A tryptophan on a beta strand is the landmark of this site on a DUF4254 domain-containing protein from Nocardia. Around it lie helices bearing both greasy and charged side chains.

The target sequence: MPEVEPSDVDIKGQLLRAPPDCWRLLWSAVDDLLAEQPSPWEIRTQNADGSLCMPYARYSDAVERVKQGLFQVNSRVRFDWPNWDGIRRYQGGRGLADAPVADVCRMLTAITHAERFHDGTIGRALDDGTFQTALLRLRRWYDDIADIHAEHIHAPPSQSWISRRISDLRTFQALRRD

The starting design, a 70-residue minibinder: DEELIEKYIKVALSKIEEYKKKGYKDVVAELYIGKNKSGEEAFVLAIAEKDDDGKEFTLSVYTPEDLEKV

Structure prediction before any mutation:
Amino acid sequence: MPEVEPSDVDIKGQLLRAPPDCWRLLWSAVDDLLAEQPSPWEIRTQNADGSLCMPYARYSDAVERVKQGLFQVNSRVRFDWPNWDGIRRYQGGRGLADAPVADVCRMLTAITHAERFHDGTIGRALDDGTFQTALLRLRRWYDDIADIHAEHIHAPPSQSWISRRISDLRTFQALRRD
Amino acid sequence: DEELIEKYIKVALSKIEEYKKKGYKDVVAELYIGKNKSGEEAFVLAIAEKDDDGKEFTLSVYTPEDLEKV
Repeated sequence: MPEVEPSDVDIKGQLLRAPPDCWRLLWSAVDDLLAEQPSPWEIRTQNADGSLCMPYARYSDAVERVKQGLFQVNSRVRFDWPNWDGIRRYQGGRGLADAPVADVCRMLTAITHAERFHDGTIGRALDDGTFQTALLRLRRWYDDIADIHAEHIHAPPSQSWISRRISDLRTFQALRRD
Repeated sequence: DEELIEKYIKVALSKIEEYKKKGYKDVVAELYIGKNKSGEEAFVLAIAEKDDDGKEFTLSVYTPEDLEKV
């Protein structure tokens, strides 16, 4: 019953299952995040009434909406994120803009899960651009395949895409001619 | 492109069998051929399980870079 960690193609499959409305909400939140002034986060040591509290990270509404959007588009990957070598490979956002989308999902998962143990993890990723780079890379992947989104699997494909069901050798021969 | 399409068909047929051996009942594969927003030709293979109502639950998605691993 414990699933093997999902492969890259499995991760792309779970992304494609998310409804277009979930993606629209995510991109609206990302647009708001990228337009935000001043900084979208801070460490707070005081309550609203001025009393001291344990330090905690406070994020803008846009950041919180991005977190929810990422969950709702099925971007969360169940994997051993603390021991994943991609954390070092993509440190500071290096190479992330050209990374496989599955690694982008892995990085976003690692950042958002690590926040539970280390307040400000998302904030530091915002400060060095890692979070934004990951979000923009995910958006590029989505934009490249938007017309074949899950709703299109259940409806005729758009004029941008032609689809063919693959089930046997006759399909194979027909596609070879095209 | 013919070579790429052949690779997709071979992967699709192989994965359909693989999923059926894992217990999935009605496994289907759809090859999407079109142009992305940059105007570049793109090929995407989606493999899904179809339920009794005919709705498809996507299991995996292959883009050209995934074919290098097969």

Every structure and outcome here was computed, and none was measured in an experiment.

In the starting model, the binder's first strand paired with the target's Ser160 to Ile166 stretch, which includes that tryptophan, Trp161. Its first helix covered the target's Ile166, Phe172 and Leu175, and its third strand ran along the target helix carrying Val9 to Arg17.

## Variant 1: K50D+Y62W

K50D+Y62W was predicted to be highly unfavorable for binding. The binder's Lys50, in the second strand, had sat near the target's like-charged Arg165, so aspartate looked reasonable on paper. Tyr62, in the third strand, had rested on the target's Val9, where tryptophan may have been too bulky. The variant had no reliable pose to test either idea.

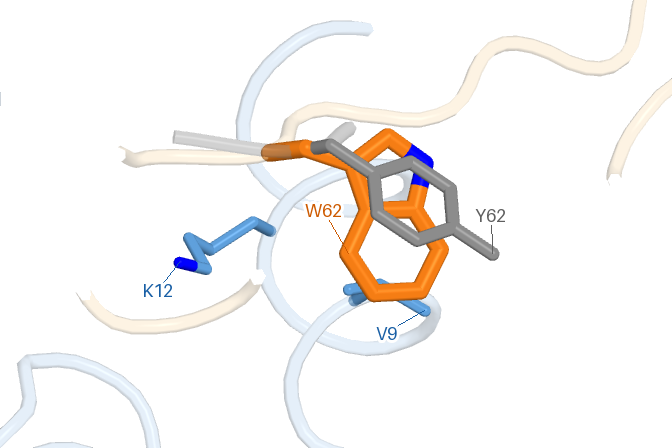
Y62W overlaid on the earlier pose near Val9 and Lys12, with the old side chain gray, the new one orange and target residues blue. In every panel, a dashed line is a polar contact in that particular model; the discussion ignores those that don't recur across predictions.

## Variant 2: K37R+E56Q+S60V

The binder with K37R+E56Q+S60V was expected to bind far less avidly than the starting design. Its Lys37 and Glu56 had formed salt bridges with the target's Asp143 and Arg165, while Ser60 touched the target's Val9. Arginine kept one charge, glutamine removed the other, and valine added bulk. No dependable complex emerged, and the blame could not be divided.

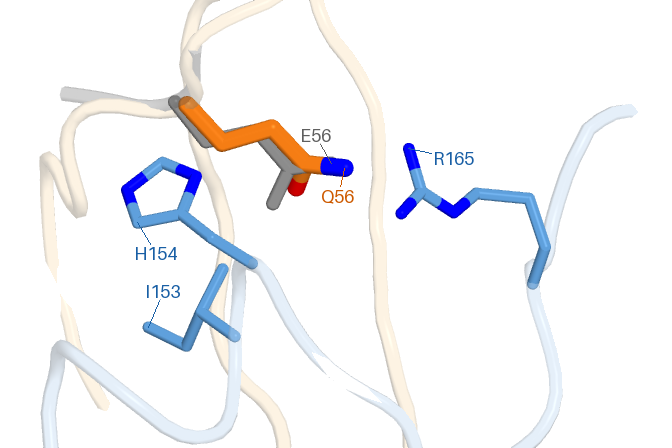
E56Q superimposed on the earlier pose, with the target's Ile153, His154 and Arg165.

## Variant 3: E2L+F57H

In the prediction, the E2L+F57H form performed worse than the starting design. The binder's Glu2, in the first helix, had only grazed the target's Arg176, whereas Phe57, in the third strand, lay against Arg17. A smaller, more polar histidine may have covered that arginine less well, though the variant's placement was too uncertain to say.

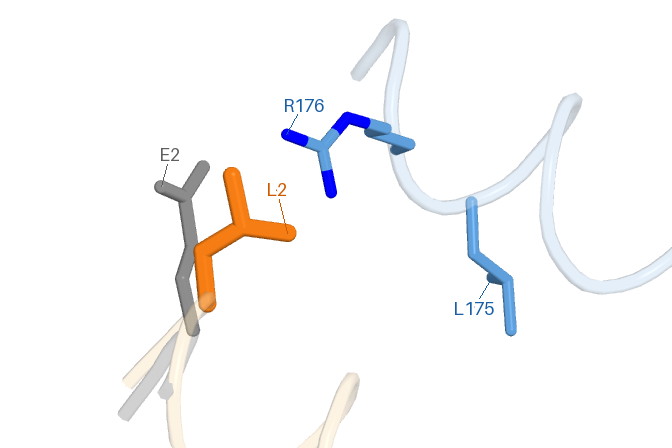
E2L beside the target's Leu175 and Arg176.

## Variant 4: E30A+K69R

For E30A+K69R, the predicted call was much reduced binding. From the first strand, the binder's Glu30 had hydrogen-bonded to the target's Ser163 and the backbone of Arg164, and paired with Arg165. Alanine could do none of that. Arginine kept the charge with which the binder's Lys69 had met the target's Asp8, but without a trustworthy pose neither change could be cleared.

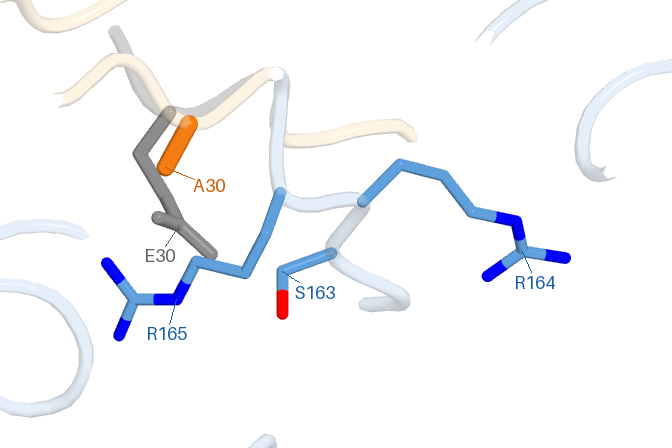
E30A with the target's Ser163, Arg164 and Arg165.

## Variant 5: T58K

T58K was computed to be unfavorable for binding. The binder's Thr58, in the third strand, had nestled against the target's Gly13 and Leu16, its backbone hydrogen-bonded to Arg17. The lysine version could not be placed with confidence. A long, positive side chain probably suited neither the snug space nor the neighboring arginine.

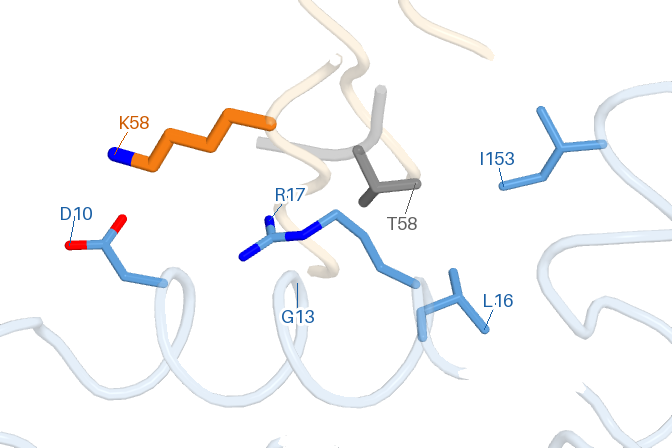
T58K laid over the earlier pose among the target's Asp10, Gly13, Leu16, Arg17 and Ile153.

## Variant 6: N36S+L45W+F57M

With N36S+L45W+F57M, the binder was predicted to hold the target far less tightly than the starting design. Its Asn36 had touched the target's Asp144, Leu45 had brushed Ile166, and Phe57 had leaned on Arg17. Tryptophan could have crowded the second strand, and a second setback involving Phe57 hinted that its ring mattered. No credible pose was available to separate these effects.

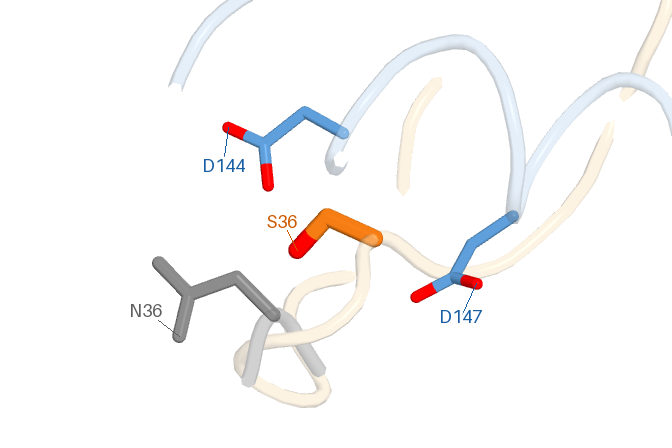
N36S near the target's Asp144 and Asp147.

## Variant 7: E56L

The E56L form performed better than the starting design in the model. This third-strand position gave up its salt bridge to the target's Arg165 and settled against His152 instead. The binder's Ala12 lost contact with the target's Ile166, and its Glu30 with Ser163. Nonpolar cover for the histidine ring apparently outweighed those losses, and E56L was carried forward.

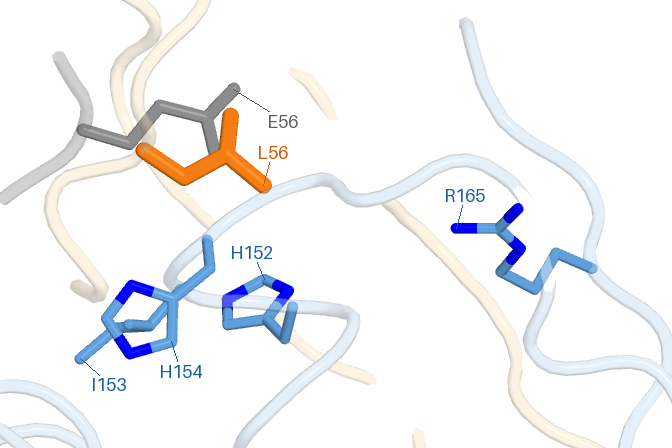
E56L with the target's His152, Ile153, His154 and Arg165.

## Variant 8: L13E+V61Y+Y62W

The prediction for L13E+V61Y+Y62W was a steep drop in binding from the best design so far. The binder's Leu13, in the first helix, had touched the target's Leu169, a poor partner for glutamate. Val61 had fitted against the target's Lys12, Gly13 and Leu16, and Tyr62 against Val9. Enlarging both may have pushed the third strand off that helix, although no firm pose confirmed it.

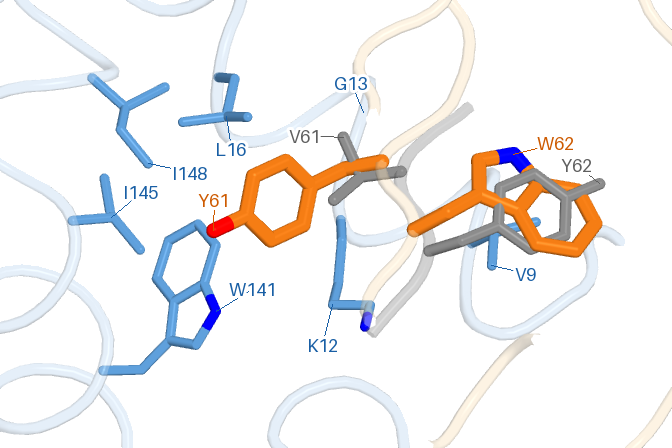
V61Y and Y62W with the target's Val9, Lys12, Gly13, Leu16, Trp141, Ile145 and Ile148.

## Variant 9: A48S+T58V+T63E

A48S+T58V+T63E was predicted to be strongly favorable for binding. The binder's Thr58 had by now acquired a hydrogen bond to the target's His152. Valine, similar in shape but nonpolar, lost that bond yet packed against Gly13, Leu16, Arg17 and His152, keeping the backbone bond to Arg17. In the following loop, Glu63 turned threonine's hydrogen bond with the target's Lys12 into a salt bridge and added a hydrogen bond to Trp141.

The binder's Ser48, like the alanine before it, only skimmed His152. Its Ala12 regained the target's Ile166, while Ile9 lost Phe172. Closer packing and charge pairing plausibly both helped, but no change was tested alone. All three were kept.

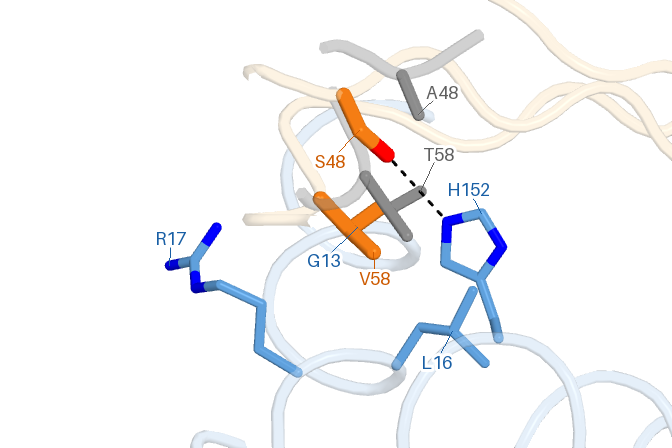
T58V and A48S with the target's Gly13, Leu16, Arg17 and His152.

## Variant 10: G34A

The binder with G34A was expected to bind about as avidly as the best design so far. Its first-strand Gly34 had been marginally in contact with the target's Ser160 and Trp161, and alanine just reached Ile162. The binder's Glu30 also lost its contact and salt bridge with the target's Arg165, at no evident net cost. Glycine stayed.

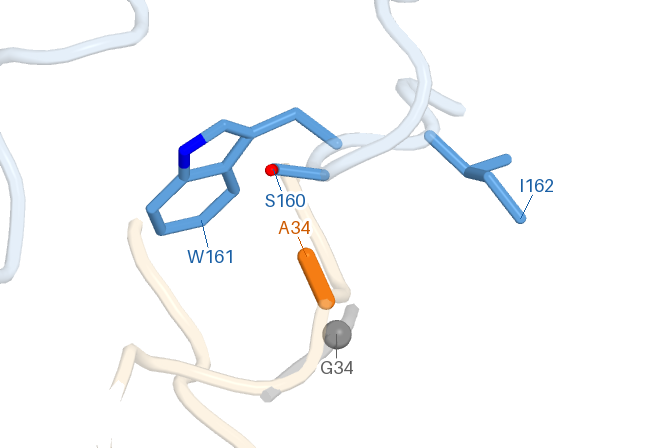
G34A beside the target's Ser160, Trp161 and Ile162.

## Variant 11: Y62P+E65D

The Y62P+E65D form was computed to perform far worse than the best design so far, and its position on the target was unresolved. Proline removed the binder's ring from the target's Val9 and may have distorted the third strand. Aspartate kept the charge of the binder's Glu65 but had less reach toward its salt-bridge partner, the target's Lys12.

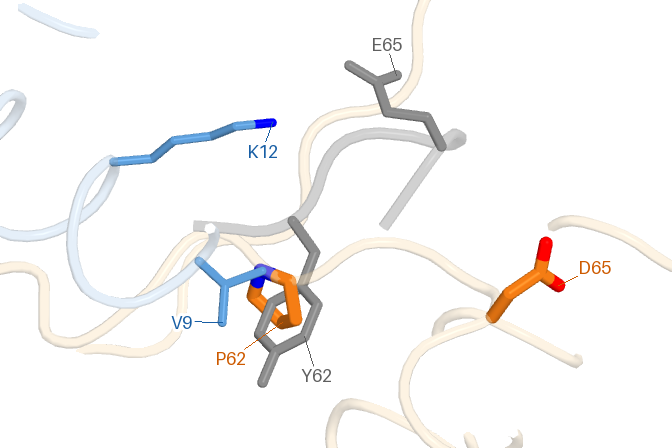
Y62P and E65D overlaid on the earlier pose near the target's Val9 and Lys12.

## Variant 12: E2I+D66L

For E2I+D66L, the predicted call was sharply weaker binding. By this stage the binder's Glu2 formed a salt bridge with the target's Arg176, and its loop residue Asp66 formed one with Lys12 while touching Val9. Leucine would have relieved a repulsion from the target's Asp8, but losing two charge pairs probably cost more. The model offered no convincing pose.

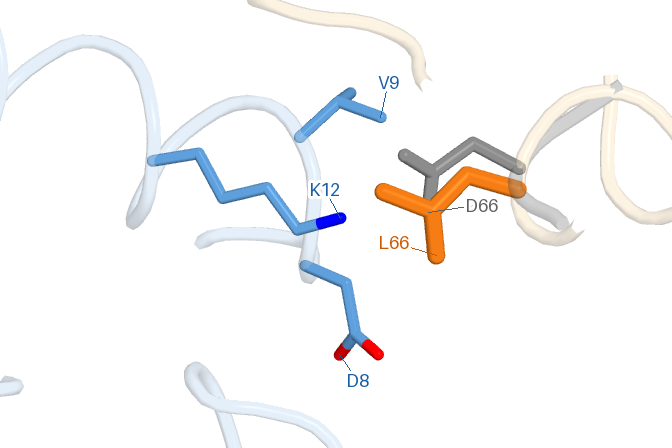
D66L superimposed on the earlier pose, with the target's Asp8, Val9 and Lys12.

## Variant 13: E30V+A42S

E30V+A42S was modelled as favorable for binding. The binder's Glu30 had paired with the target's Arg165, whereas valine, a good strand former, contacted His152. Ser42, in the second strand, lay against the target's Trp161 as alanine had, and the binder's Ile9 recovered Phe172.

The shift echoed E56L, though the serine may share the credit. It also suggested that the charge at position 30 was dispensable here, and that the earlier alanine may simply have been too small, if it was at fault at all. Both changes were carried forward.

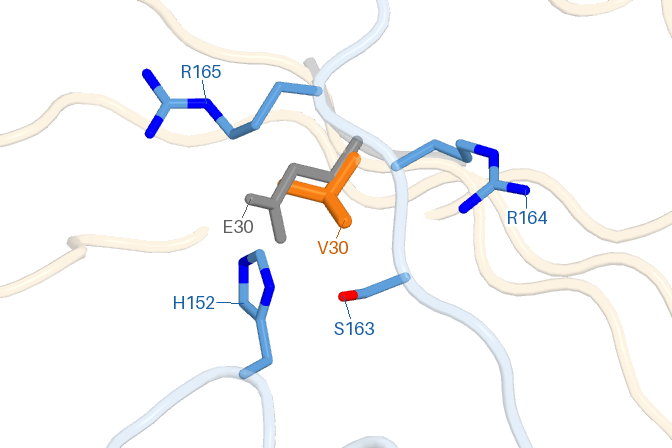
E30V with the target's His152, Ser163, Arg164 and Arg165.

## Variant 14: L31Q+Y32G

With L31Q+Y32G, the binder was predicted to bind far less avidly than the best design so far. In its first strand, Leu31 had covered the target's Ile166 and made a backbone bond to Arg164. Tyr32 had spanned the target's Ile148, Glu151, His152, Trp161 and Ser163, hydrogen-bonding to the histidine. A polar glutamine and a flexible glycine likely undermined both faces of the strand, and no reliable complex remained.

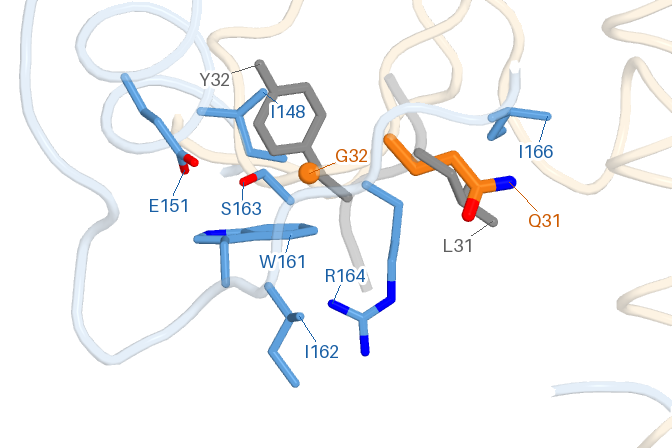
Y32G and L31Q laid over the earlier pose with the target's Ile148, Glu151, Trp161, Ile162, Ser163, Arg164 and Ile166.

## Variant 15: A29D+V61K+E65L

The A29D+V61K+E65L form performed far worse than the best design so far in the prediction. The binder's Ala29 and Val61 had made backbone bonds to the target's Ile166 and Val9, respectively, and charges may have been unwelcome so close in. Lysine also put a positive charge near the target's Lys12 just as leucine removed Glu65's salt bridge to it. With the pose uncertain, these remained inferences.

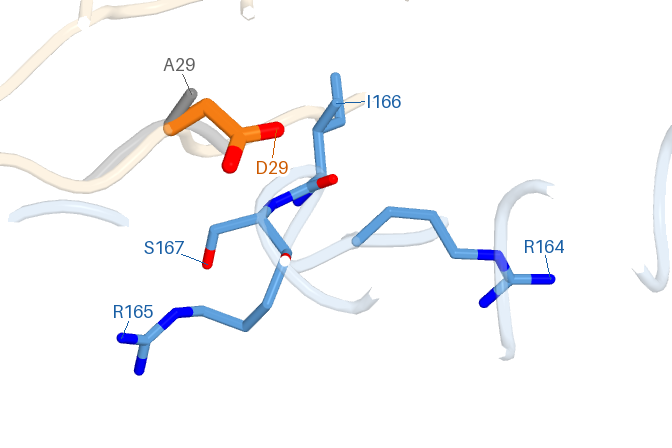
A29D overlaid on the earlier pose beside the target's Arg164, Arg165, Ile166 and Ser167.

## What this target wants

The best design overall was variant 13, carrying E30V+A42S+A48S+E56L+T58V+T63E. It was predicted to bind far better than the start, with a confidently modelled interface.

The final sequence: DEELIEKYIKVALSKIEEYKKKGYKDVVAVLYIGKNKSGEESFVLAISEKDDDGKLFVLSVYEPEDLEKV

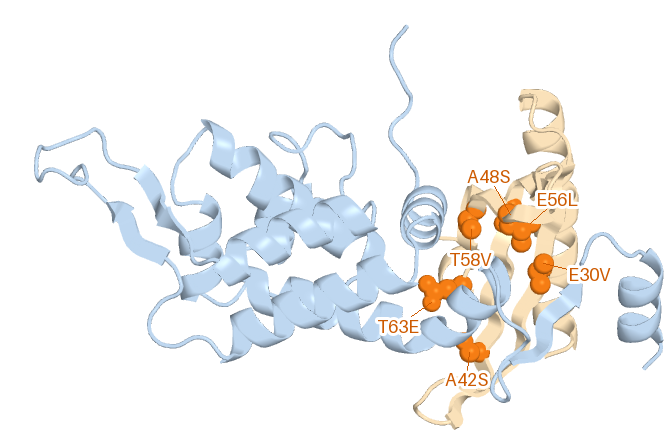
The final complex, with the target pale blue, the binder pale orange and side chains that differ from the start as orange spheres.

The predictions favor a binder strand whose backbone, at positions 29, 31, 33 and 35, pairs with the target's Ser160 to Ile166. They favor nonpolar cover for the target's Ile166 from Ile9, Ala12 and Leu31, and for Ile148 and Trp161 from Tyr32 and Val44. Near the target's His152, aliphatic Val30 and Leu56 were preferred to glutamates paired with Arg165, and Ser48 supplied a hydrogen bond in the final model.

Along the target's Val9 to Arg17 helix, the predictions favor compact valines at binder positions 58 and 61, aromatic Phe57 and Tyr62, and acidic residues at 63, 65 and 66 around the target's Lys12. They argue against lysine at 58 and, less directly because those changes came in groups, against extra bulk at 61 or 62, glycine or proline in place of the strand tyrosines, and stripping the acids that face Lys12.